# What makes a minibinder better against a GntR-type HTH domain from Faecalibacterium?

The target is an HTH gntR-type domain-containing protein from Faecalibacterium, possibly one domain of it: MNIIISSSSSIPIYEQIAKQIKTMIRCGKLLPGDSLPAIRVMAKQLQIGVVTVQHAYELLQKEGFIDSTVGRGSFVANINPNDPYDYNLSEIKKMLMETVKLAKDAHIGKTELLELLEECYKKHI

The binder is a 65-residue helical minibinder, and this is the first incumbent: SSYEEEVRELARIMERAGDEEFARTFLRRLKQFILEDDDLDEEDIREFIREYRAFYLEYKRRAAQ

Modelled complex:
Amino acid sequence: MNIIISSSSSIPIYEQIAKQIKTMIRCGKLLPGDSLPAIRVMAKQLQIGVVTVQHAYELLQKEGFIDSTVGRGSFVANINPNDPYDYNLSEIKKMLMETVKLAKDAHIGKTELLELLEECYKKHI
Amino acid sequence: SSYEEEVRELARIMERAGDEEFARTFLRRLKQFILEDDDLDEEDIREFIREYRAFYLEYKRRAAQ
Repeated sequence: MNIIISSSSSIPIYEQIAKQIKTMIRCGKLLPGDSLPAIRVMAKQLQIGVVTVQHAYELLQKEGFIDSTVGRGSFVANINPNDPYDYNLSEIKKMLMETVKLAKDAHIGKTELLELLEECYKKHI
Repeated sequence: SSYEEEVRELARIMERAGDEEFARTFLRRLKQFILEDDDLDEEDIREFIREYRAFYLEYKRRAAQ
């Protein structure tokens, strides 16, 4: 597994790791069921701290890209077996759920939220 | 062993500061680290503790701004 860390980047190292692993999963370089390196092995290969790698792996797990079992390691989750569209739709759904939660907290109703979505389409599609 | 005293000390520091969730996460992450690797020595565990302390201090520094 080839991960490239840029210490000159403004992006935190754990985020650089997580983004590159997501890309490998999305493009099929890492398949469902594939194992990720142990946290200490990855940390050694990249010459970074174990806590940084652990944090990146936990973000990937929280976002549904990998499954981790204590004592068994970390594996690519079985969320996108054959269709990148299904994976992207799952990510869009997650973002929409967070948006709806924020809208409810701000007392923004469904109709107003739909109007905001229409504005987004006008600006970018 | 001496790292166990360091574990308890860091956990207490976080708990006394009111950051109980950080302390629980520290202990969980340390347990995972130890259980997932058969080849760890005491220095590996101490390095984990030092790195987590730095991670926590950075969190506190940002929260104070």

GntR-type domains are best known as the DNA-binding part of bacterial transcription regulators. The binder covers a patch of the target made of three pieces: helix residues I39, R40, V50, V51, T52, Q54, H55 and E58; strand residues S68, T69 and G73; and loop residues G49 and V70. The patch is mixed, with a greasy middle around V50 and V51, a positive charge at R40 and a negative one at E58.

The binder meets it with helix 2, helix 3 and the loop between them. On helix 2, R28 and R29 both form salt bridges with the target's E58, F33 packs on V50, and L35 packs on V70. In the loop, D37 pairs with R40 and L40 packs on it. On helix 3, D44 also pairs with R40, F48 sits on V50, V51 and Q54, Y52 and F55 lean on V51, and E51 hydrogen-bonds to the backbone of V50, V51 and T52.

Nothing here has been measured: the structures are models, and every effect on binding is a prediction. Each mutant below is compared with the incumbent of the moment, which it replaces only if it does better.

## E to M at position 36

E36 sits late in helix 2 and makes only marginal contact with the target's I39, T69, V70 and G71. The substitution trades a charged side chain for a greasy, flexible one of similar length.

The mutant is predicted to be tolerated, level with the incumbent, which stays. The model does not place M36 reliably, so its contacts are unknown. A plausible reading is that a side chain with so little to hold has little to lose.

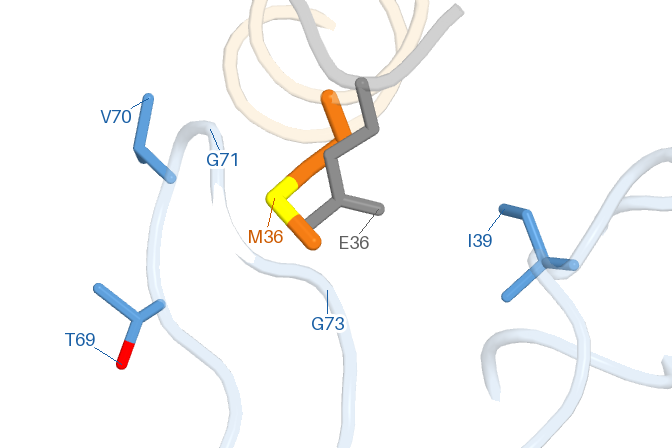
Close-up of E36M, with the old side chain in gray, the new one in orange and target residues I39, T69, V70, G71 and G73 in blue. Dashes in these pictures mark polar contacts in a single prediction; a bond that most other predictions lack is treated as absent in the text.

## E to M at position 51

E51 is in the middle of helix 3. It packs on G49 and V51, and its side chain hydrogen-bonds to T52 and to the backbone of V50, V51 and T52. Methionine is similar in length but has no charge.

This substitution is predicted to impair binding, and the incumbent stays. No dependable position emerges for M51. The likely reason is that methionine cannot replace the carboxylate's hydrogen bonds.

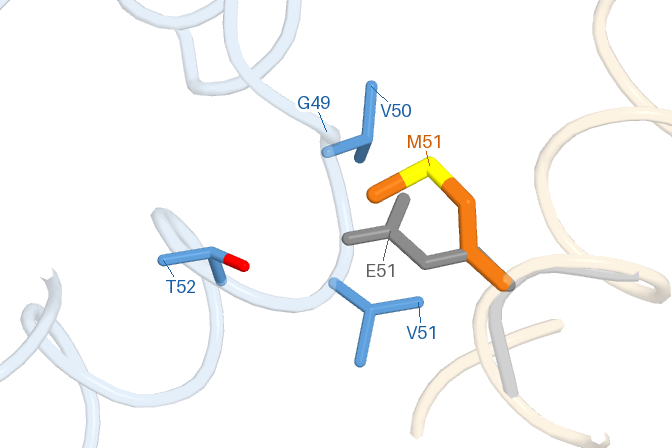
Close-up of E51M, laid onto the earlier design's pose, with target residues G49, V50, V51 and T52.

## R to I at 28, L to S at 35, E to M at 36, F to V at 48

Three substitutions fall on helix 2 and one on helix 3. R28 holds a salt bridge with the target's E58, L35 packs on V70, E36 grazes the strand region, and F48 covers V50, V51 and Q54.

The combination scores below the incumbent and is dropped. None of the four new side chains is placed with confidence. The set removes a charge, a greasy contact and an aromatic ring together, which may explain the loss, but the blame cannot be divided among them.

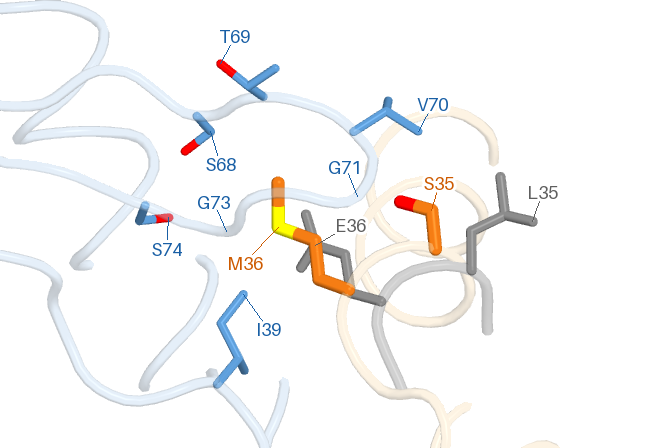
Close-up of E36M and L35S, with target residues I39, S68, T69, V70, G71, G73 and S74.

## E to D at 6, L to A at 40, E to D at 51, Y to W at 56

E6 on helix 1 and Y56 on helix 3 have no lasting contact with the target. L40, in the loop, packs on R40, and E51 carries the hydrogen bonds described above. Aspartate at 51 keeps the acid but is one carbon shorter.

Taken together, these changes are computed to be neutral, and the incumbent stays. The model is unsure of all four new side chains. Keeping a negative charge at position 51 may help, though gains and losses within the group could also be cancelling out.

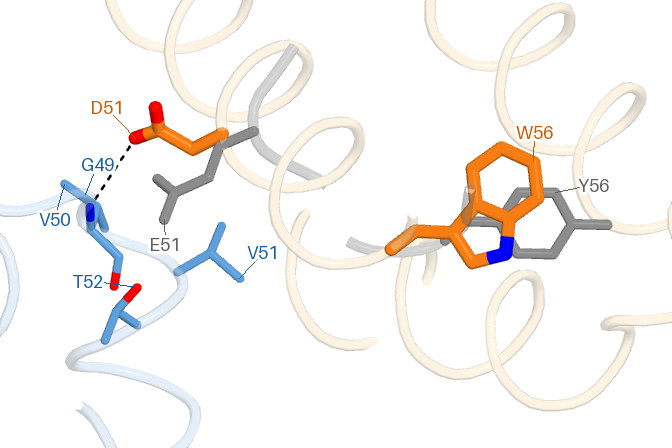
Close-up of E51D and Y56W, with target residues G49, V50, V51 and T52.

## R to L at position 29

R29, on helix 2, is one of the busiest binder residues. Its backbone hydrogen-bonds to Q54, while its side chain packs on Q54 and E58, hydrogen-bonds to H55 and forms a salt bridge with E58. Leucine is greasy and uncharged.

The mutant is predicted to bind less well than the incumbent, which is kept. Where L29 ends up is unclear in the model. Leucine cannot pair with the charge of E58, and that is the simplest explanation.

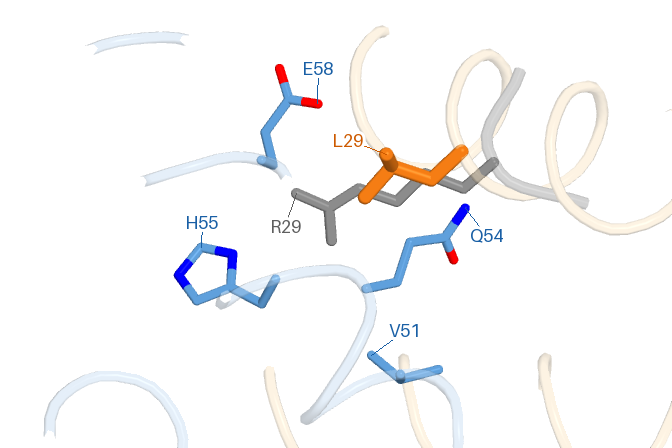
Close-up of R29L, with target residues V51, Q54, H55 and E58.

## E to A at position 51

Position 51 comes up again, this time with the side chain cut back to a methyl group. The glutamate being replaced still packs on G49 and V51 and hydrogen-bonds to T52 and to the backbone of V50, V51 and T52.

The substitution is computed to be unfavorable, so the glutamate remains. The pose of A51 is not trustworthy. Alanine is small and methionine is long, yet both fall short, which suggests that the missing acid matters more than size.

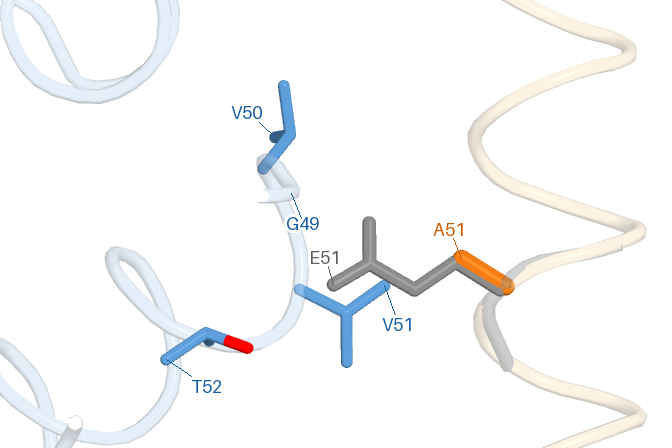
Close-up of E51A, laid onto the earlier design's pose, with target residues G49, V50, V51 and T52.

## F to Y at position 48

F48 faces the target from helix 3, packed on V50, V51 and Q54. Tyrosine keeps the aromatic ring and adds one hydroxyl.

This single change scores far above the incumbent and becomes the new one. Y48 keeps all three packing contacts and gains a hydrogen bond to Q54, while L35 loses its packing on V70. The added polar contact beside an intact greasy one is the likely source of the predicted gain.

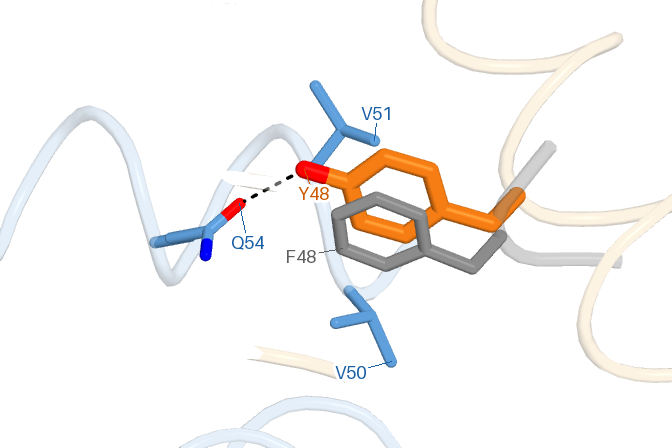
Close-up of F48Y, with target residues V50, V51 and Q54.

## R to E at 28, R to K at 29

Both substitutions are on helix 2, facing the target's E58. R28 pairs with E58; R29 does too, and also packs on Q54, H55 and E58 and hydrogen-bonds to H55, with its backbone bonded to Q54. One change reverses a charge and the other keeps it.

The pair is predicted to be damaging, and the incumbent stands. E28 finds no stable partner, while K29 keeps most of its contacts but not the salt bridge. A glutamate near E58 should be repelled, though the pair does not show how much each change costs.

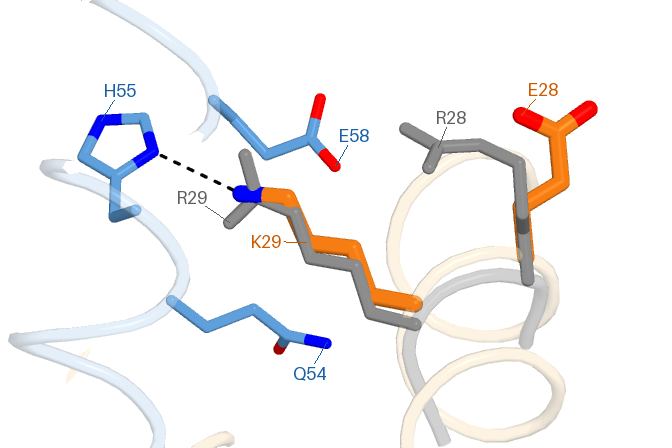
Close-up of R29K and R28E, with target residues Q54, H55 and E58.

## R to H at position 28

Here R28 changes alone. Its one listed contact is the salt bridge with the target's E58. Histidine is shorter and mostly uncharged at neutral pH.

The mutant scores below the incumbent and is not carried forward. H28 makes no lasting contact with the target. With nothing else altered, the drop points to the lost charge pairing with E58.

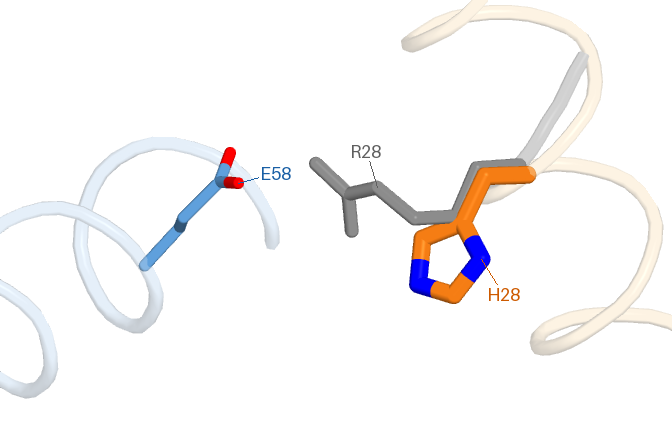
Close-up of R28H, with target residue E58.

## E to D at 51, F to L at 55

Both positions are on helix 3. E51 packs on G49 and V51 and hydrogen-bonds to the backbone of V50, V51 and T52. F55 packs on the target's Y14, V51 and H55. Each substitution keeps the chemical character but gives up size.

The double mutant is predicted to be far worse, and the incumbent holds. D51 keeps only its packing on V51, with all the hydrogen bonds gone, and L55 also touches V51 alone. L35 regains its packing on V70, which evidently does not make up for it. The shorter acid may no longer reach, but the loss of the ring at 55 could contribute too.

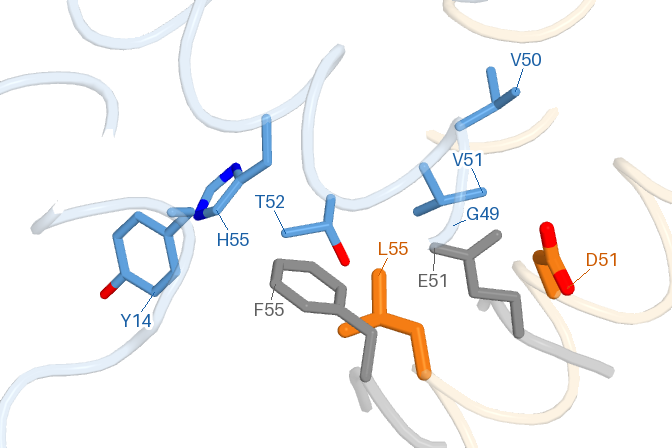
Close-up of E51D and F55L, with target residues Y14, G49, V50, V51, T52 and H55.

## F to Y at 33, L to K at 35

F33 packs on V50 from helix 2. L35, further along the same helix, has no steady contact in the current incumbent. The first substitution adds a hydroxyl to a ring, and the second swaps a greasy side chain for a long, charged one.

Together they are predicted to improve binding, and both are carried forward. Y33 now packs on I39, R40 and V50, and K35 packs on V70. Lysine's long carbon chain can lie against a valine, so the wider contact is a reasonable explanation, with the credit shared.

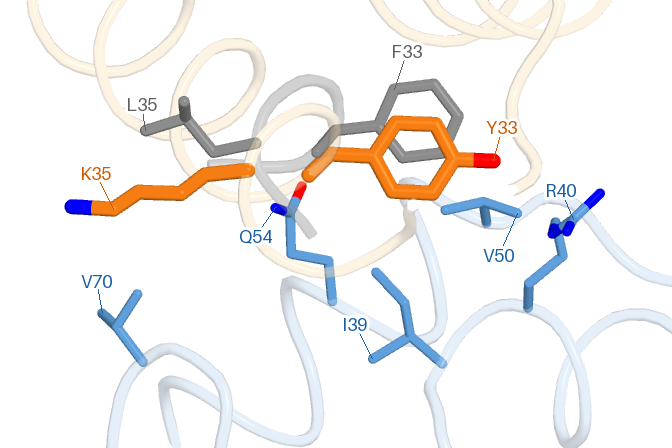
Close-up of F33Y and L35K, with target residues I39, R40, V50, Q54 and V70.

## D to G at position 39

D39 lies in the loop between helices 2 and 3, where it just brushes the target's R40. Glycine removes the whole side chain, including its charge.

The substitution is computed to make no real difference, and the incumbent keeps its aspartate. G39 has the same faint contact with R40. This aspartate's charge seems to add little.

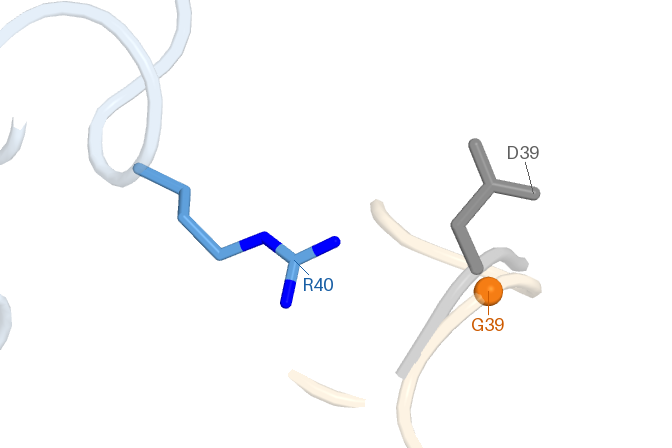
Close-up of D39G, with target residue R40.

## Y to I at 33, E to H at 36

Y33 packs on I39, R40 and V50, while E36 only skims T69, V70 and G71. The mutant replaces an aromatic ring with a branched greasy side chain, and an acid with a ring that is mostly neutral.

It scores far below the incumbent and is discarded. I33 packs on V50 and Q54 but loses I39 and R40, and H36 just grazes G71. D37 gains packing on R40. Losing the broad tyrosine contact is a likely factor, although H36 may share the blame.

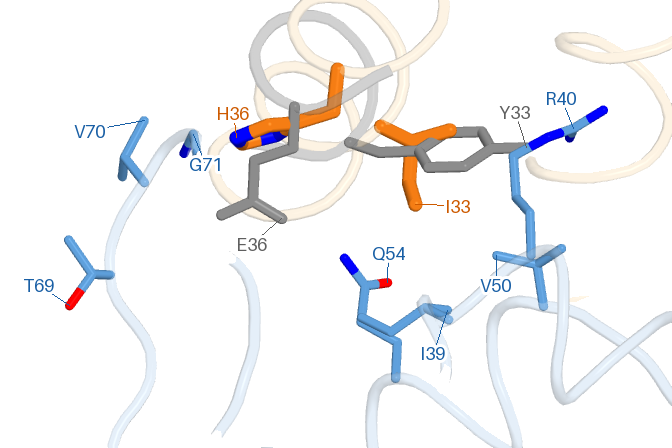
Close-up of Y33I and E36H, with target residues I39, R40, V50, Q54, T69, V70 and G71.

## R to M at 28, Q to K at 32, E to L at 36, D to P at 39

R28 pairs with E58, and Q32, one turn further along helix 2, lightly touches the same residue. E36 skims the strand region, and D39 brushes R40 from the loop.

The quadruple mutant is predicted to be highly damaging, and the incumbent remains. None of the new side chains can be located with confidence. The lost charge at 28 probably hurts, and proline can disturb a backbone, but the group does not separate these effects.

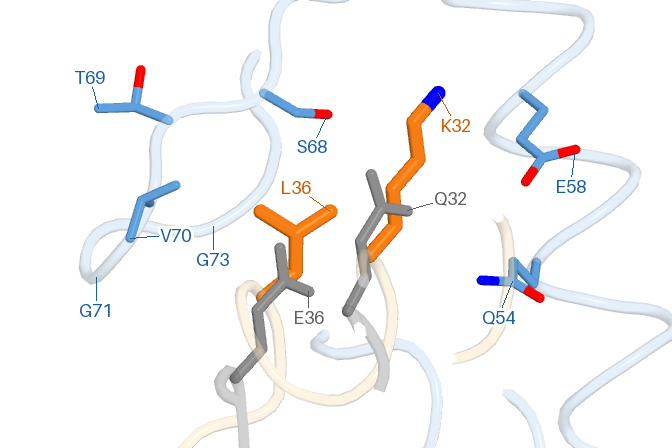
Close-up of E36L and Q32K, with target residues Q54, E58, S68, T69, V70, G71 and G73.

## Y to W at 33, E to I at 36

Position 33 keeps an aromatic ring here, but a larger one without tyrosine's hydroxyl. Y33 packs on I39, R40 and V50. E36, still only skimming T69, V70 and G71, becomes a branched greasy residue.

This pair is computed to be strongly unfavorable, and neither change is kept. The model commits to no position for W33 or I36. Tryptophan's bulk may not fit where tyrosine does, but I36 could be equally responsible.

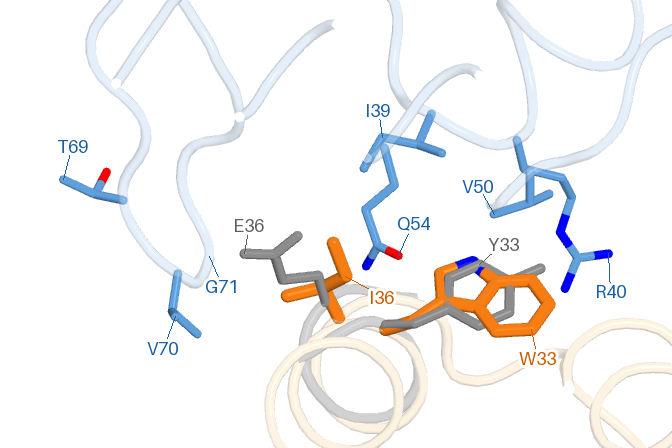
Close-up of Y33W and E36I, with target residues I39, R40, V50, Q54, T69, V70 and G71.

## E to D at 6, E to M at 36, D to P at 38, F to I at 55

E6 on helix 1 and D38 in the loop have no steady contact with the target. E36 skims T69, V70 and G71, and F55 packs on V51 and H55 from helix 3.

The combination is predicted to be advantageous and becomes the incumbent. M36 now packs on T69, V70 and G73. I55 keeps V51 but gives up H55, R29 loses its hydrogen bond to H55, and D6 and P38 still touch nothing steadily. The new greasy contact at 36 is the most visible gain, yet the contacts cannot show what the other three changes contribute.

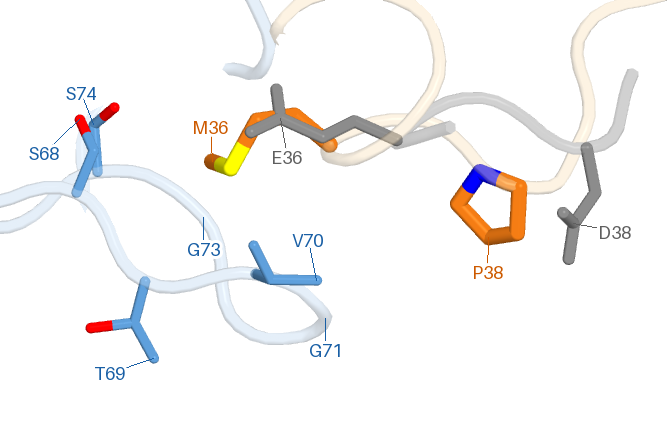
Close-up of E36M and D38P, with target residues S68, T69, V70, G71, G73 and S74.

## S to G at position 2

S2 is in the loose start of the chain, away from the interface, and has no steady contact with the target. Glycine removes its small polar side chain.

The mutant comes out even with the incumbent, which is retained. G2 touches nothing steadily either, so a flat result is what the contacts suggest.

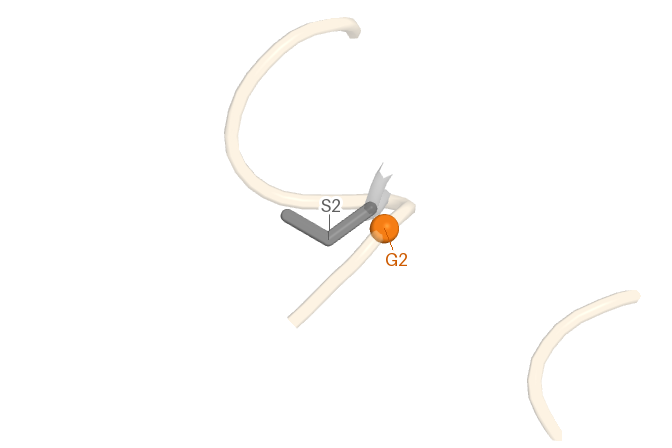
Close-up of S2G, where no target residue is close enough to be drawn.

## The final design

The overall best is the incumbent with D6, Y33, K35, M36, P38, Y48 and I55, predicted to be far better than the starting design: SSYEEDVRELARIMERAGDEEFARTFLRRLKQYIKMDPDLDEEDIREYIREYRAIYLEYKRRAAQ

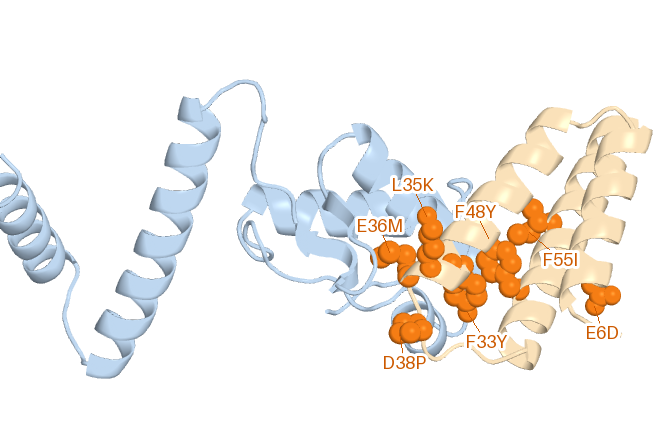
The whole final complex, with the target in pale blue, the binder in pale orange and the side chains that differ from the start as orange spheres.

## What this target wants from a binder

The predictions favor arginine at positions 28 and 29, facing the target's E58. Histidine at 28 and leucine at 29 each score lower on their own, and every group that replaces R28 also falls. Lysine at 29 was tried only beside E28, so its own cost is unknown.

Position 51 favors an acid that reaches the backbone of V50, V51 and T52. Methionine and alanine both fail there alone. Aspartate is less clear: one group containing it is level, and another is far worse.

Over V50, V51 and Q54, position 48 favors tyrosine, the clearest single gain. At 33, tyrosine belongs to a successful pair, while isoleucine and tryptophan appear only in pairs that fall sharply, each with a change at 36. At 55, isoleucine sits in a group that improves and leucine in one that drops, so the preference there remains open.

Near T69, V70 and G73, methionine at 36 is neutral alone and part of one better group, but also of one worse group. Histidine, leucine and isoleucine at 36 occur only in mutants that fall far. Lysine at 35 looks suitable against V70, though its gain is shared with Y33.

D37 and D44 both pair with the target's R40 in the final model. Neither was varied, so keeping them is sensible rather than proven. What to avoid, on these predictions, is removing or reversing the charge facing E58, or replacing the acid at 51 with a greasy side chain. Changes at positions that barely meet the target, such as 2 and 39, matter little when the side chain is simply trimmed to glycine.